The target is the mercuric resistance operon regulatory protein from Pseudomonadota.

Target sequence: MANLHADNLGLPPTLTIGQLAKAAGVGVETIRYYQKRTLLPTGTLQDGAIRRYPASLVQRIAFIKRAQKLGFVLDEIVTLLQLDDGLERCTIRQLANERLHTIQQKIADLQHIEKALQALVEACHDEQQNPTCPIIATLGGEVDNCTSKAATD

Starting binder sequence: NSGGSGTRAGRRRRRRRMRDLFAFMKVFELSDFIERALANGETNSEEFRQALQELKYYVDYLNQ

Predicted complex (target, then binder):
């Protein structure tokens, strides 16, 4: 179950590594990997023979896992999780703007492709239609091709 | 929350930090969705437009 709403509200203050893994939706090996890479602390043995972990680490693991899937480097993740209020916000702002910029570049690239295809359609239309021009074949009064071409890009 | 204890600035700062972290996570969740939609060519859906609007909202929030 990836739904943590009840677990977040009712989680005990400390968890075993298995409970932590289950609550965070990862395997125990992932938690040990994060500990090895200094993303997570080692659990506390001071309370007994079994290592216990603060329940707050559930959100931390979820954040790390998501950030890794999105391609963030370990140093960025560690920095975000350990920053003071001011430095954290500056770092988060910079990373968010970089992601938005990447998205905007991808959209702009697709728009350039659309413009090139539109110009090709107009050239194909002017030069006596070539049977190998699939846009002309579908544009004989239908506009689904434009929607389909955008959908496949 | 604890009424009257601590400073209003301190409580507001902590609440803003939590909002910033959640906004940051939303930016990357939304951008991941948008990138998949771009790769699949599903750019004419209501979900895609809403994701773009939300992405801009959270980035603008973080820029304030």
């Amino acid at each position: 179950m990836a739904n943590l709403h009840a677990d977040n509200l009712g989680l005990p203050p400390t968890l075993t590594i298995g409970q932590l893994a289950k609550a965070a939706g990862v395997g125990v090996e992932t938690i040990r990997y994060y500990q090895k890479r200094t993303l997570l602390p080692t659990g506390t043995l001071q309370d007994g023979a079994i290592r216990r972990y603060p329940a707050s680490l559930v959100q931390r693991i979820a954040f790390i896992k998501r950030a890794q899937k999105l391609g963030f480097v370990l140093d960025e993740i560690v920095t975000l999780l350990q920053l003071d209020d001011g430095l954290e916000r500056c770092t988060i702002r910079q990373l968010a703007n970089e992601r938005l910029h990447t998205i905007q570049q991808k959209i702009a690239d697709l728009q350039h492709i659309e413009k090139a295809l539109q110009a090709l359609v107009e050239a194909c239309h002017d030069e006596q239609q070539n049977p190998t021009c699939p846009i002309i074949a579908t544009l004989g009064g239908e506009v689904d091709n434009c929607t389909s071409k955008a959908a496949t890009d | 929350n604890s009424g009257g204890s601590g400073t209003r600035a301190g409580r507001r700062r902590r609440r803003r930090r939590m909002r910033d972290l959640f906004a940051f996570m939303k930016v990357f969740e939304l951008s991941d969705f948008i990138e998949r939609a771009l790769a699949n060519g599903e750019t004419n859906s209501e979900e895609f437009r809403q994701a773009l609007q939300e992405l801009k909202y959270y980035v603008d929030y973080l820029n304030q």

Every structure and outcome here comes from computation, and no affinity has been measured.

The R14E variant is built from the starting design. It is predicted to be the stronger binder and becomes the running best. Neither residue keeps up any contact with the target, so contacts don't explain the gain. Trimming the positive charge of this arginine-rich stretch of the binder's first helix may help.

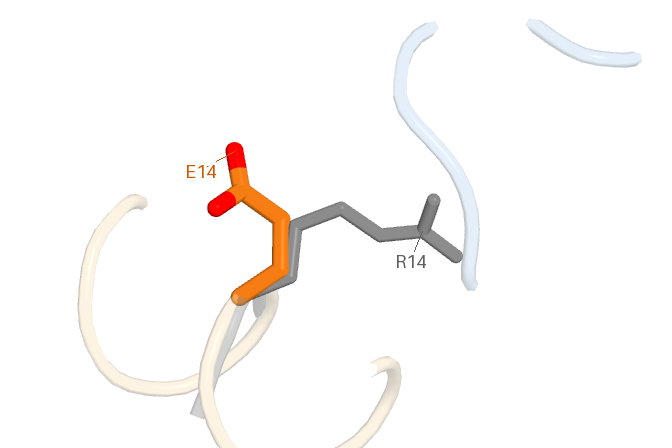
R14E, with the old binder overlaid on the new pose and no target residue near enough to draw; close-ups show old side chains in gray, new ones in orange and target residues in blue. These views use one predicted model apiece and draw its polar contacts as dashes; the text goes by what most predictions agree on, which may be fewer bonds.

For the variant with F22I, M25F and E29D, predicted binding strength shrinks sharply, and no reliable complex emerges. All three original residues touch the target's R66, with M25 also lying against its F63, A67 and L70. A rigid ring might crowd that patch, or the shorter aspartate might miss E29's salt bridge, but this design can't separate the causes.

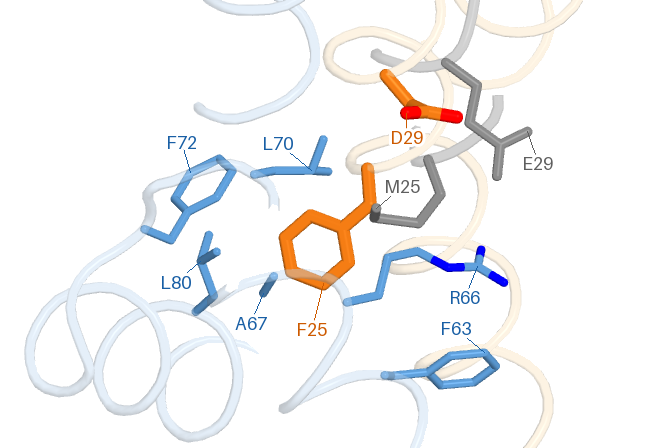
M25F and E29D with target residues F63, R66, A67, L70 and F72.

Let's talk about E29K. It leaves predicted binding about the same, and the running best stays. The salt bridge to the target's R66 disappears, and the lysine only grazes its E76. The binder shifts, however, and its R17 trades a salt bridge with the target's E88 for one with D84, which may compensate.

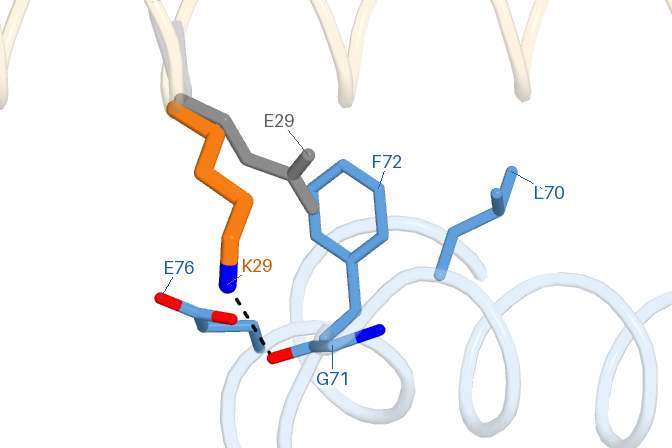
E29K, with the old binder overlaid on the new pose, near target residues L70, F72 and E76.

Following D20E, F24I and N63Q, predicted affinity falls far below the running best, with no trustworthy pose. Originally, D20 pairs with the target's R89, F24 sits among its hydrophobic F72, L80, I92 and L95, and N63 hydrogen-bonds to its N97. Even conservative mutations change reach and shape, and any of these could be responsible.

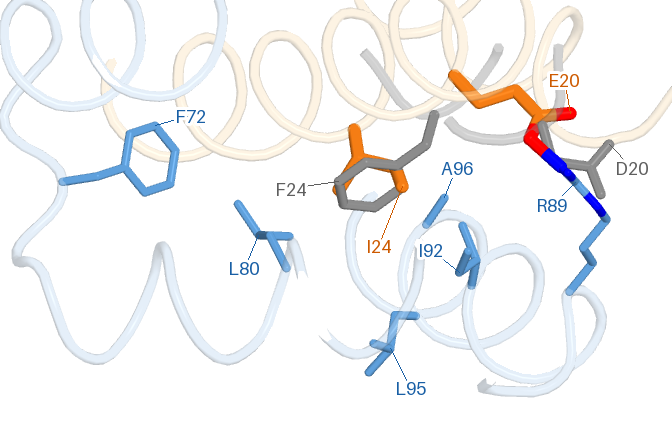
F24I and D20E with target residues F72, L80, R89, I92 and L95.

The R17H variant is built from the running best and is modelled as the weaker binder. Arginine forms a salt bridge with the target's E88, whereas histidine just brushes its L83 and D85. Shorter and mostly uncharged, histidine is probably a poor partner for this acidic patch.

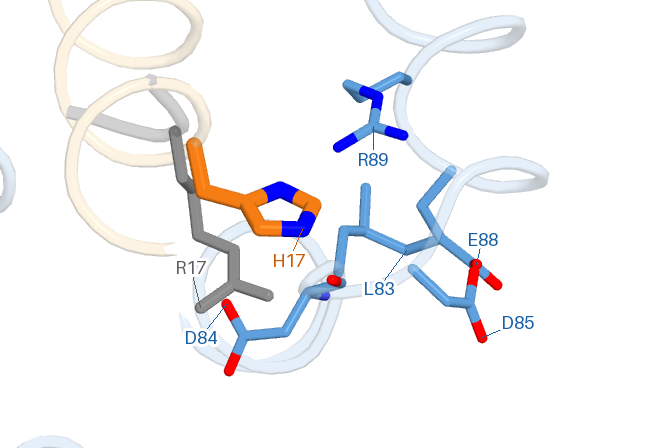
R17H with target residues L83, D85 and E88.

With R16N, L55Y and N63L, computed binding strength drops steeply, and the binder can't be placed reliably. Removing R16 should ease repulsion from the target's R89. On the binder's second helix, though, tyrosine may be too big for leucine's place against the target's L100 and I103, and leucine can't reproduce N63's hydrogen bond.

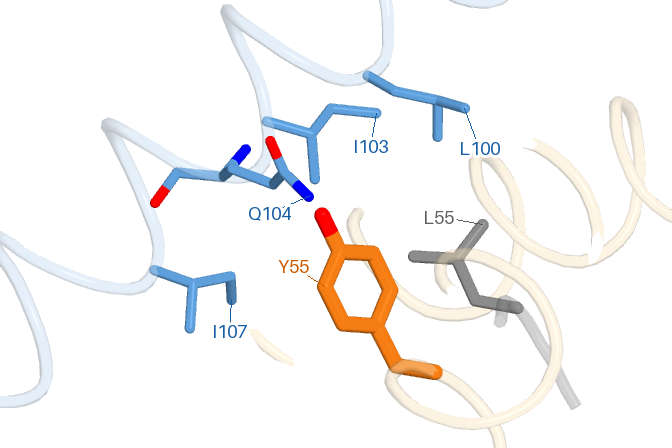
L55Y with target residues L100, I103, Q104 and I107.

Now consider L21F. It hurts predicted binding. The ring keeps leucine's contacts with the target's F63 and E88 and adds I92, while the binder's Q64 loses a backbone hydrogen bond to the target's R89. The extra bulk may disturb how the binder sits, so touching more residues need not help.

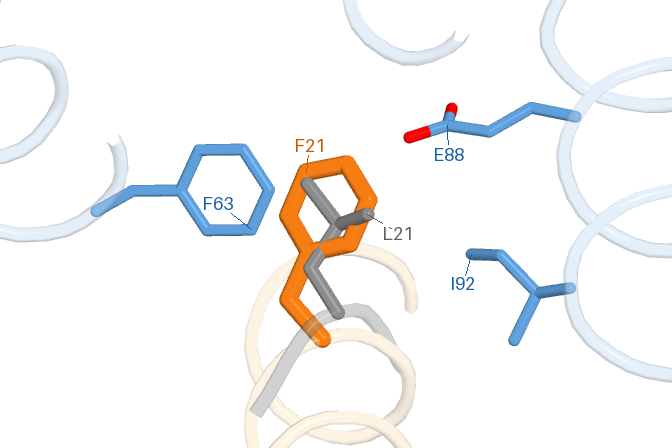
L21F with target residues F63, E88 and I92.

Predicted affinity following E29F and D32L decreases. Phenylalanine gives up the contacts with the target's R66 and L70 and finds no lasting replacement, while position 32 skims the target's R99 before and after. The pose shifts, and the binder's R17 loses its bridge to E88, this time with no new salt bridge to offset it.

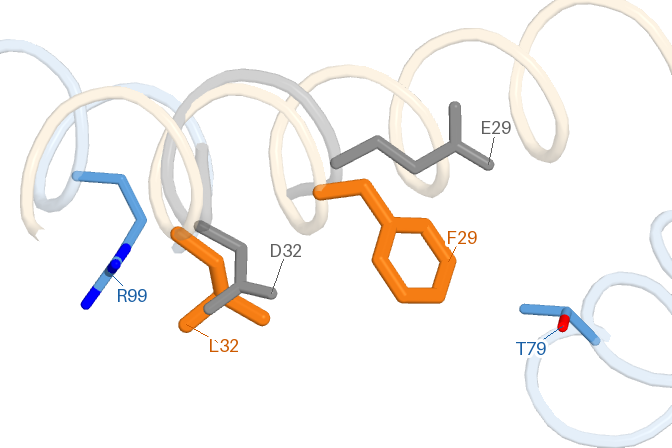
E29F and D32L, with the old binder overlaid on the new pose, near target residues T79 and R99.

The N63T variant comes from the running best. It is predicted to bind far more weakly, with no dependable pose. Near the binder's C-terminus, asparagine rests against the target's R93 and hydrogen-bonds to its N97. Threonine is polar too, but probably too short to make that bond. Losing N63 could also account for the earlier results involving N63Q and N63L.

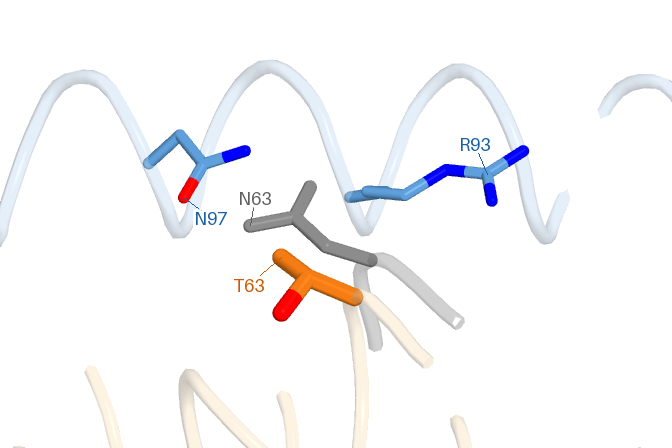
N63T with target residues R93 and N97.

For the variant with M25L, K26A and F28M, predicted binding strength grows, making it the new running best. L25 keeps methionine's contacts and adds the target's F72. M28 stays against the target's F72 and R99 but leaves L70, and A26 lightly touches R66, where lysine had no regular contact. The hydrophobic pair may fit better, and removing a positive charge near R66 may help, but no mutation can be credited alone.

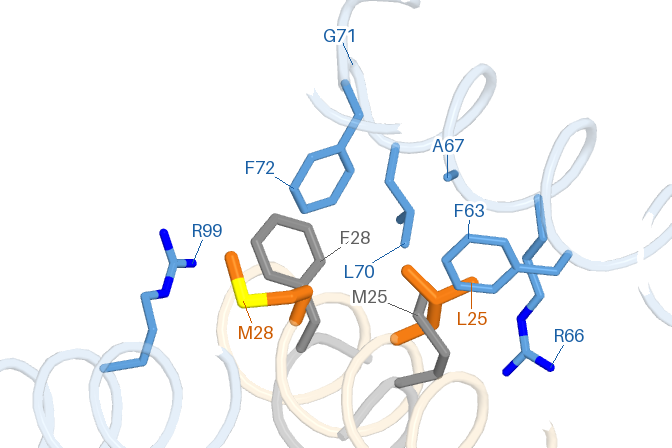
M25L and F28M with target residues F63, R66, A67, L70, F72 and R99.

Let's talk about F22M. It makes little difference to predicted binding and isn't carried forward. Phenylalanine lies against the target's A62, F63 and R66, while methionine keeps only F63. Hydrophobic contact with F63 may be most of what this position needs.

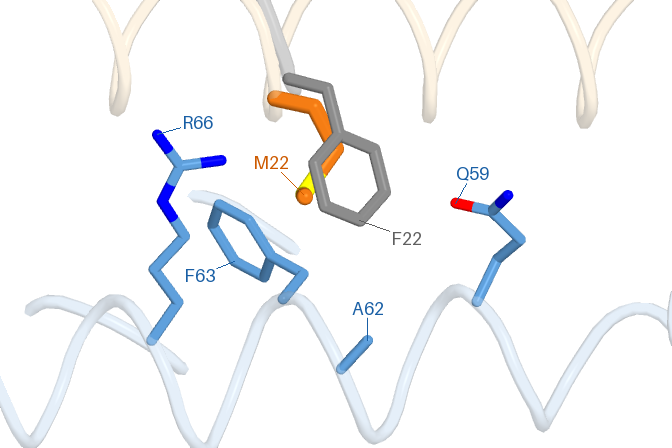
F22M with target residues A62, F63 and R66.

Relative to the running best, modelled affinity decreases after E29S and L62T. Serine still touches the target's L70 but can't form a salt bridge with R66. Threonine keeps leucine's contact with the target's I92 and the backbone hydrogen bond to R93, and adds A96. The lost charge or the smaller hydrophobic surface could be the cost.

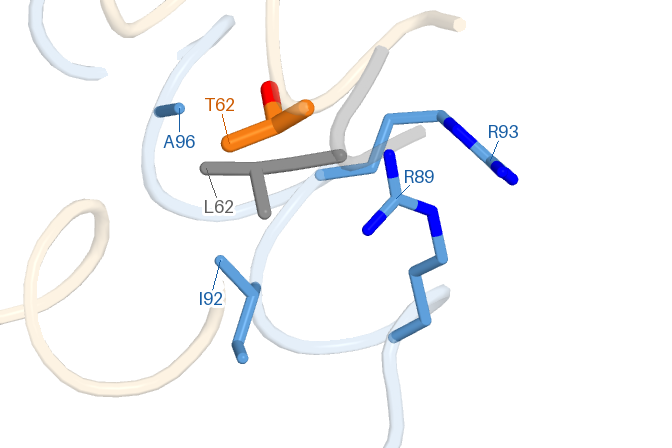
L62T with target residues R89, I92, R93 and A96.

The variant with F48Y and L55V is built from the running best. It is predicted to bind more strongly and takes over that role. Y48 grazes the target's I107, which phenylalanine didn't regularly reach, and V55 loosens leucine's contact with the target's L100. These small changes don't explain the gain, though the second helix may settle differently.

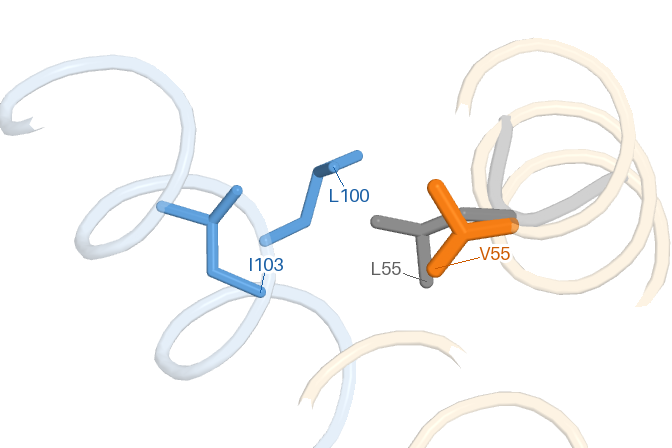
L55V with target residues L100 and I103.

With R16S and F24I, predicted binding strength shrinks greatly. Serine removes a positive charge near the target's R89, which ought to help. Isoleucine keeps the target's I92 and L95 and adds A96, but loses F72. Both designs containing F24I fare badly, suggesting that the aromatic ring matters, although neither tests it alone.

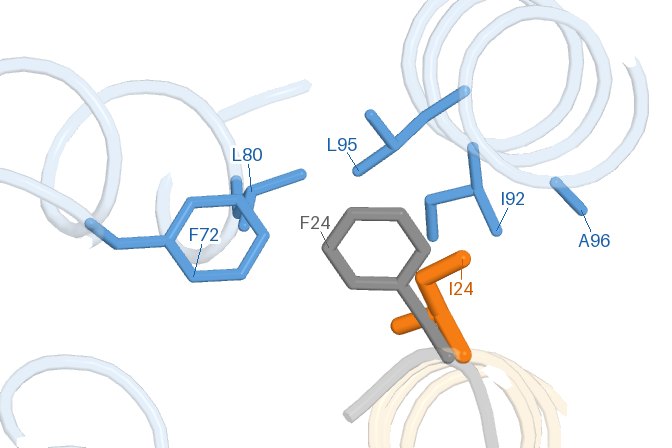
F24I with target residues F72, I92, L95 and A96.

Next come E29R and S31D. They hurt predicted binding badly. R29 gives up the salt bridge with the target's R66 and hydrogen-bonds to the backbone of its L70, while D31 gains a bridge to its R99. Since E29K was tolerated in an earlier binder, charge reversal alone is an incomplete explanation. The binder's F24 also loses the target's F72, which may outweigh the new bonds.

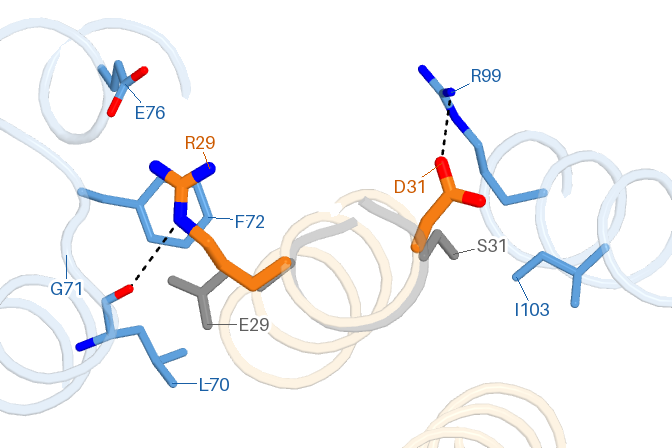
E29R and S31D, with the old binder overlaid on the new pose, near target residues L70, F72, R99 and I103.

Computed affinity following L21A, E29L and L52R decreases sharply. Alanine loses L21's contacts with the target's F63, E88 and I92. As the pose shifts, L29 meets the target's F63 and F72 instead of R66, and R52 presses more closely on its I107. Giving up both a hydrophobic anchor and a salt bridge is a plausible cause.

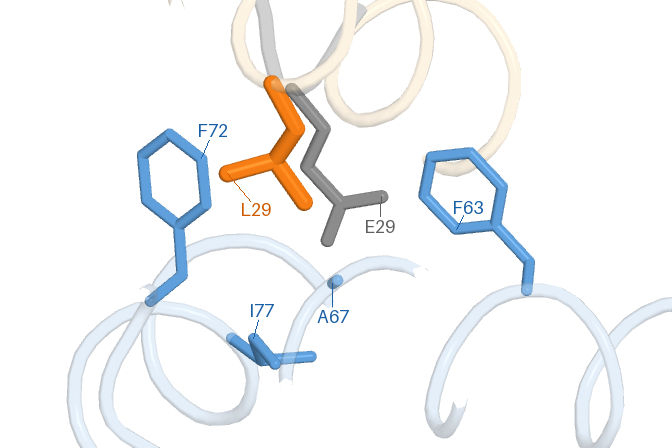
E29L, with the old binder overlaid on the new pose, near target residues F63, A67, F72 and I77.

The F22Y variant is made from the running best and is predicted to be the weaker binder. Tyrosine adds hydrogen bonds to the backbone of the target's Q59 and F63 but leaves A62, and the binder's L25 loses the target's L70. Burying a hydroxyl may cost more than those bonds return.

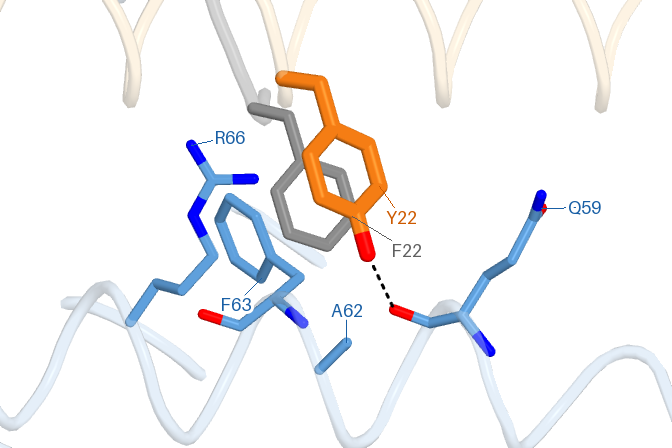
F22Y with target residues Q59, A62, F63 and R66.

For the variant with R16Q, E35I and L62E, predicted binding strength plummets, leaving no credible pose. Glutamine should relieve repulsion from the target's R89, but isoleucine can't replace E35's salt bridges to its R99 and K106, and glutamate brings a charge to where L62 meets its hydrophobic I92. Either of the last two could do the damage.

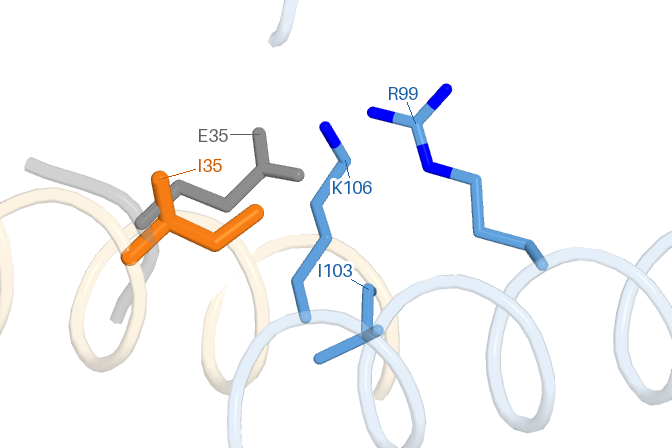
E35I with target residues R99, I103 and K106.

The best design overall carries R14E, M25L, K26A, F28M, F48Y and L55V. It is predicted to bind far better than the start, with a confidently modelled interface.

Final binder sequence: NSGGSGTRAGRRRERRRMRDLFAFLAVMELSDFIERALANGETNSEEYRQALQEVKYYVDYLNQ

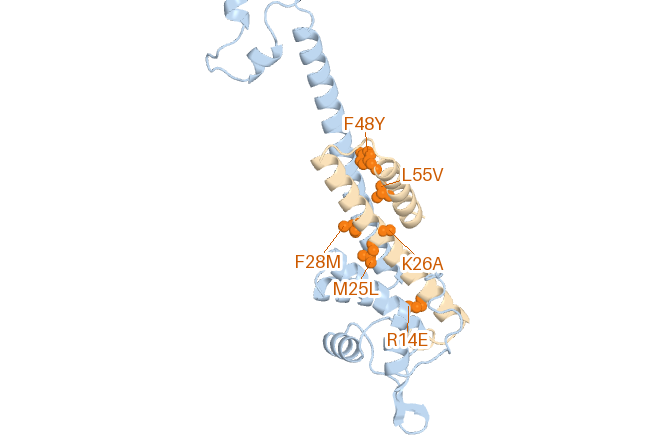
The final complex, with the target in pale blue, the binder in pale orange and the side chains that differ from the start as orange spheres.

Against this target, the predictions favor a closely fitted hydrophobic face on the binder's first helix. L21, F24, L25 and M28 together cover the target's F63, L70, F72, I92 and L95. Position 24 appears to want its ring, position 21 does better with leucine than phenylalanine, and position 22 accepts phenylalanine or methionine. On the second helix, V59 and L62 extend the hydrophobic contact to the target's A96, L100 and I92.

Around that face, the predictions favor asparagine at binder position 63 for the target's N97, and arginine at 17 near its E88. Acidic residues at 29, 32 and 35 complement the target's R66, R99 and K106, though position 29 has some latitude. They argue against shortening N63, adding a hydroxyl at 22, or trading away established contacts simply to make new hydrogen bonds and salt bridges.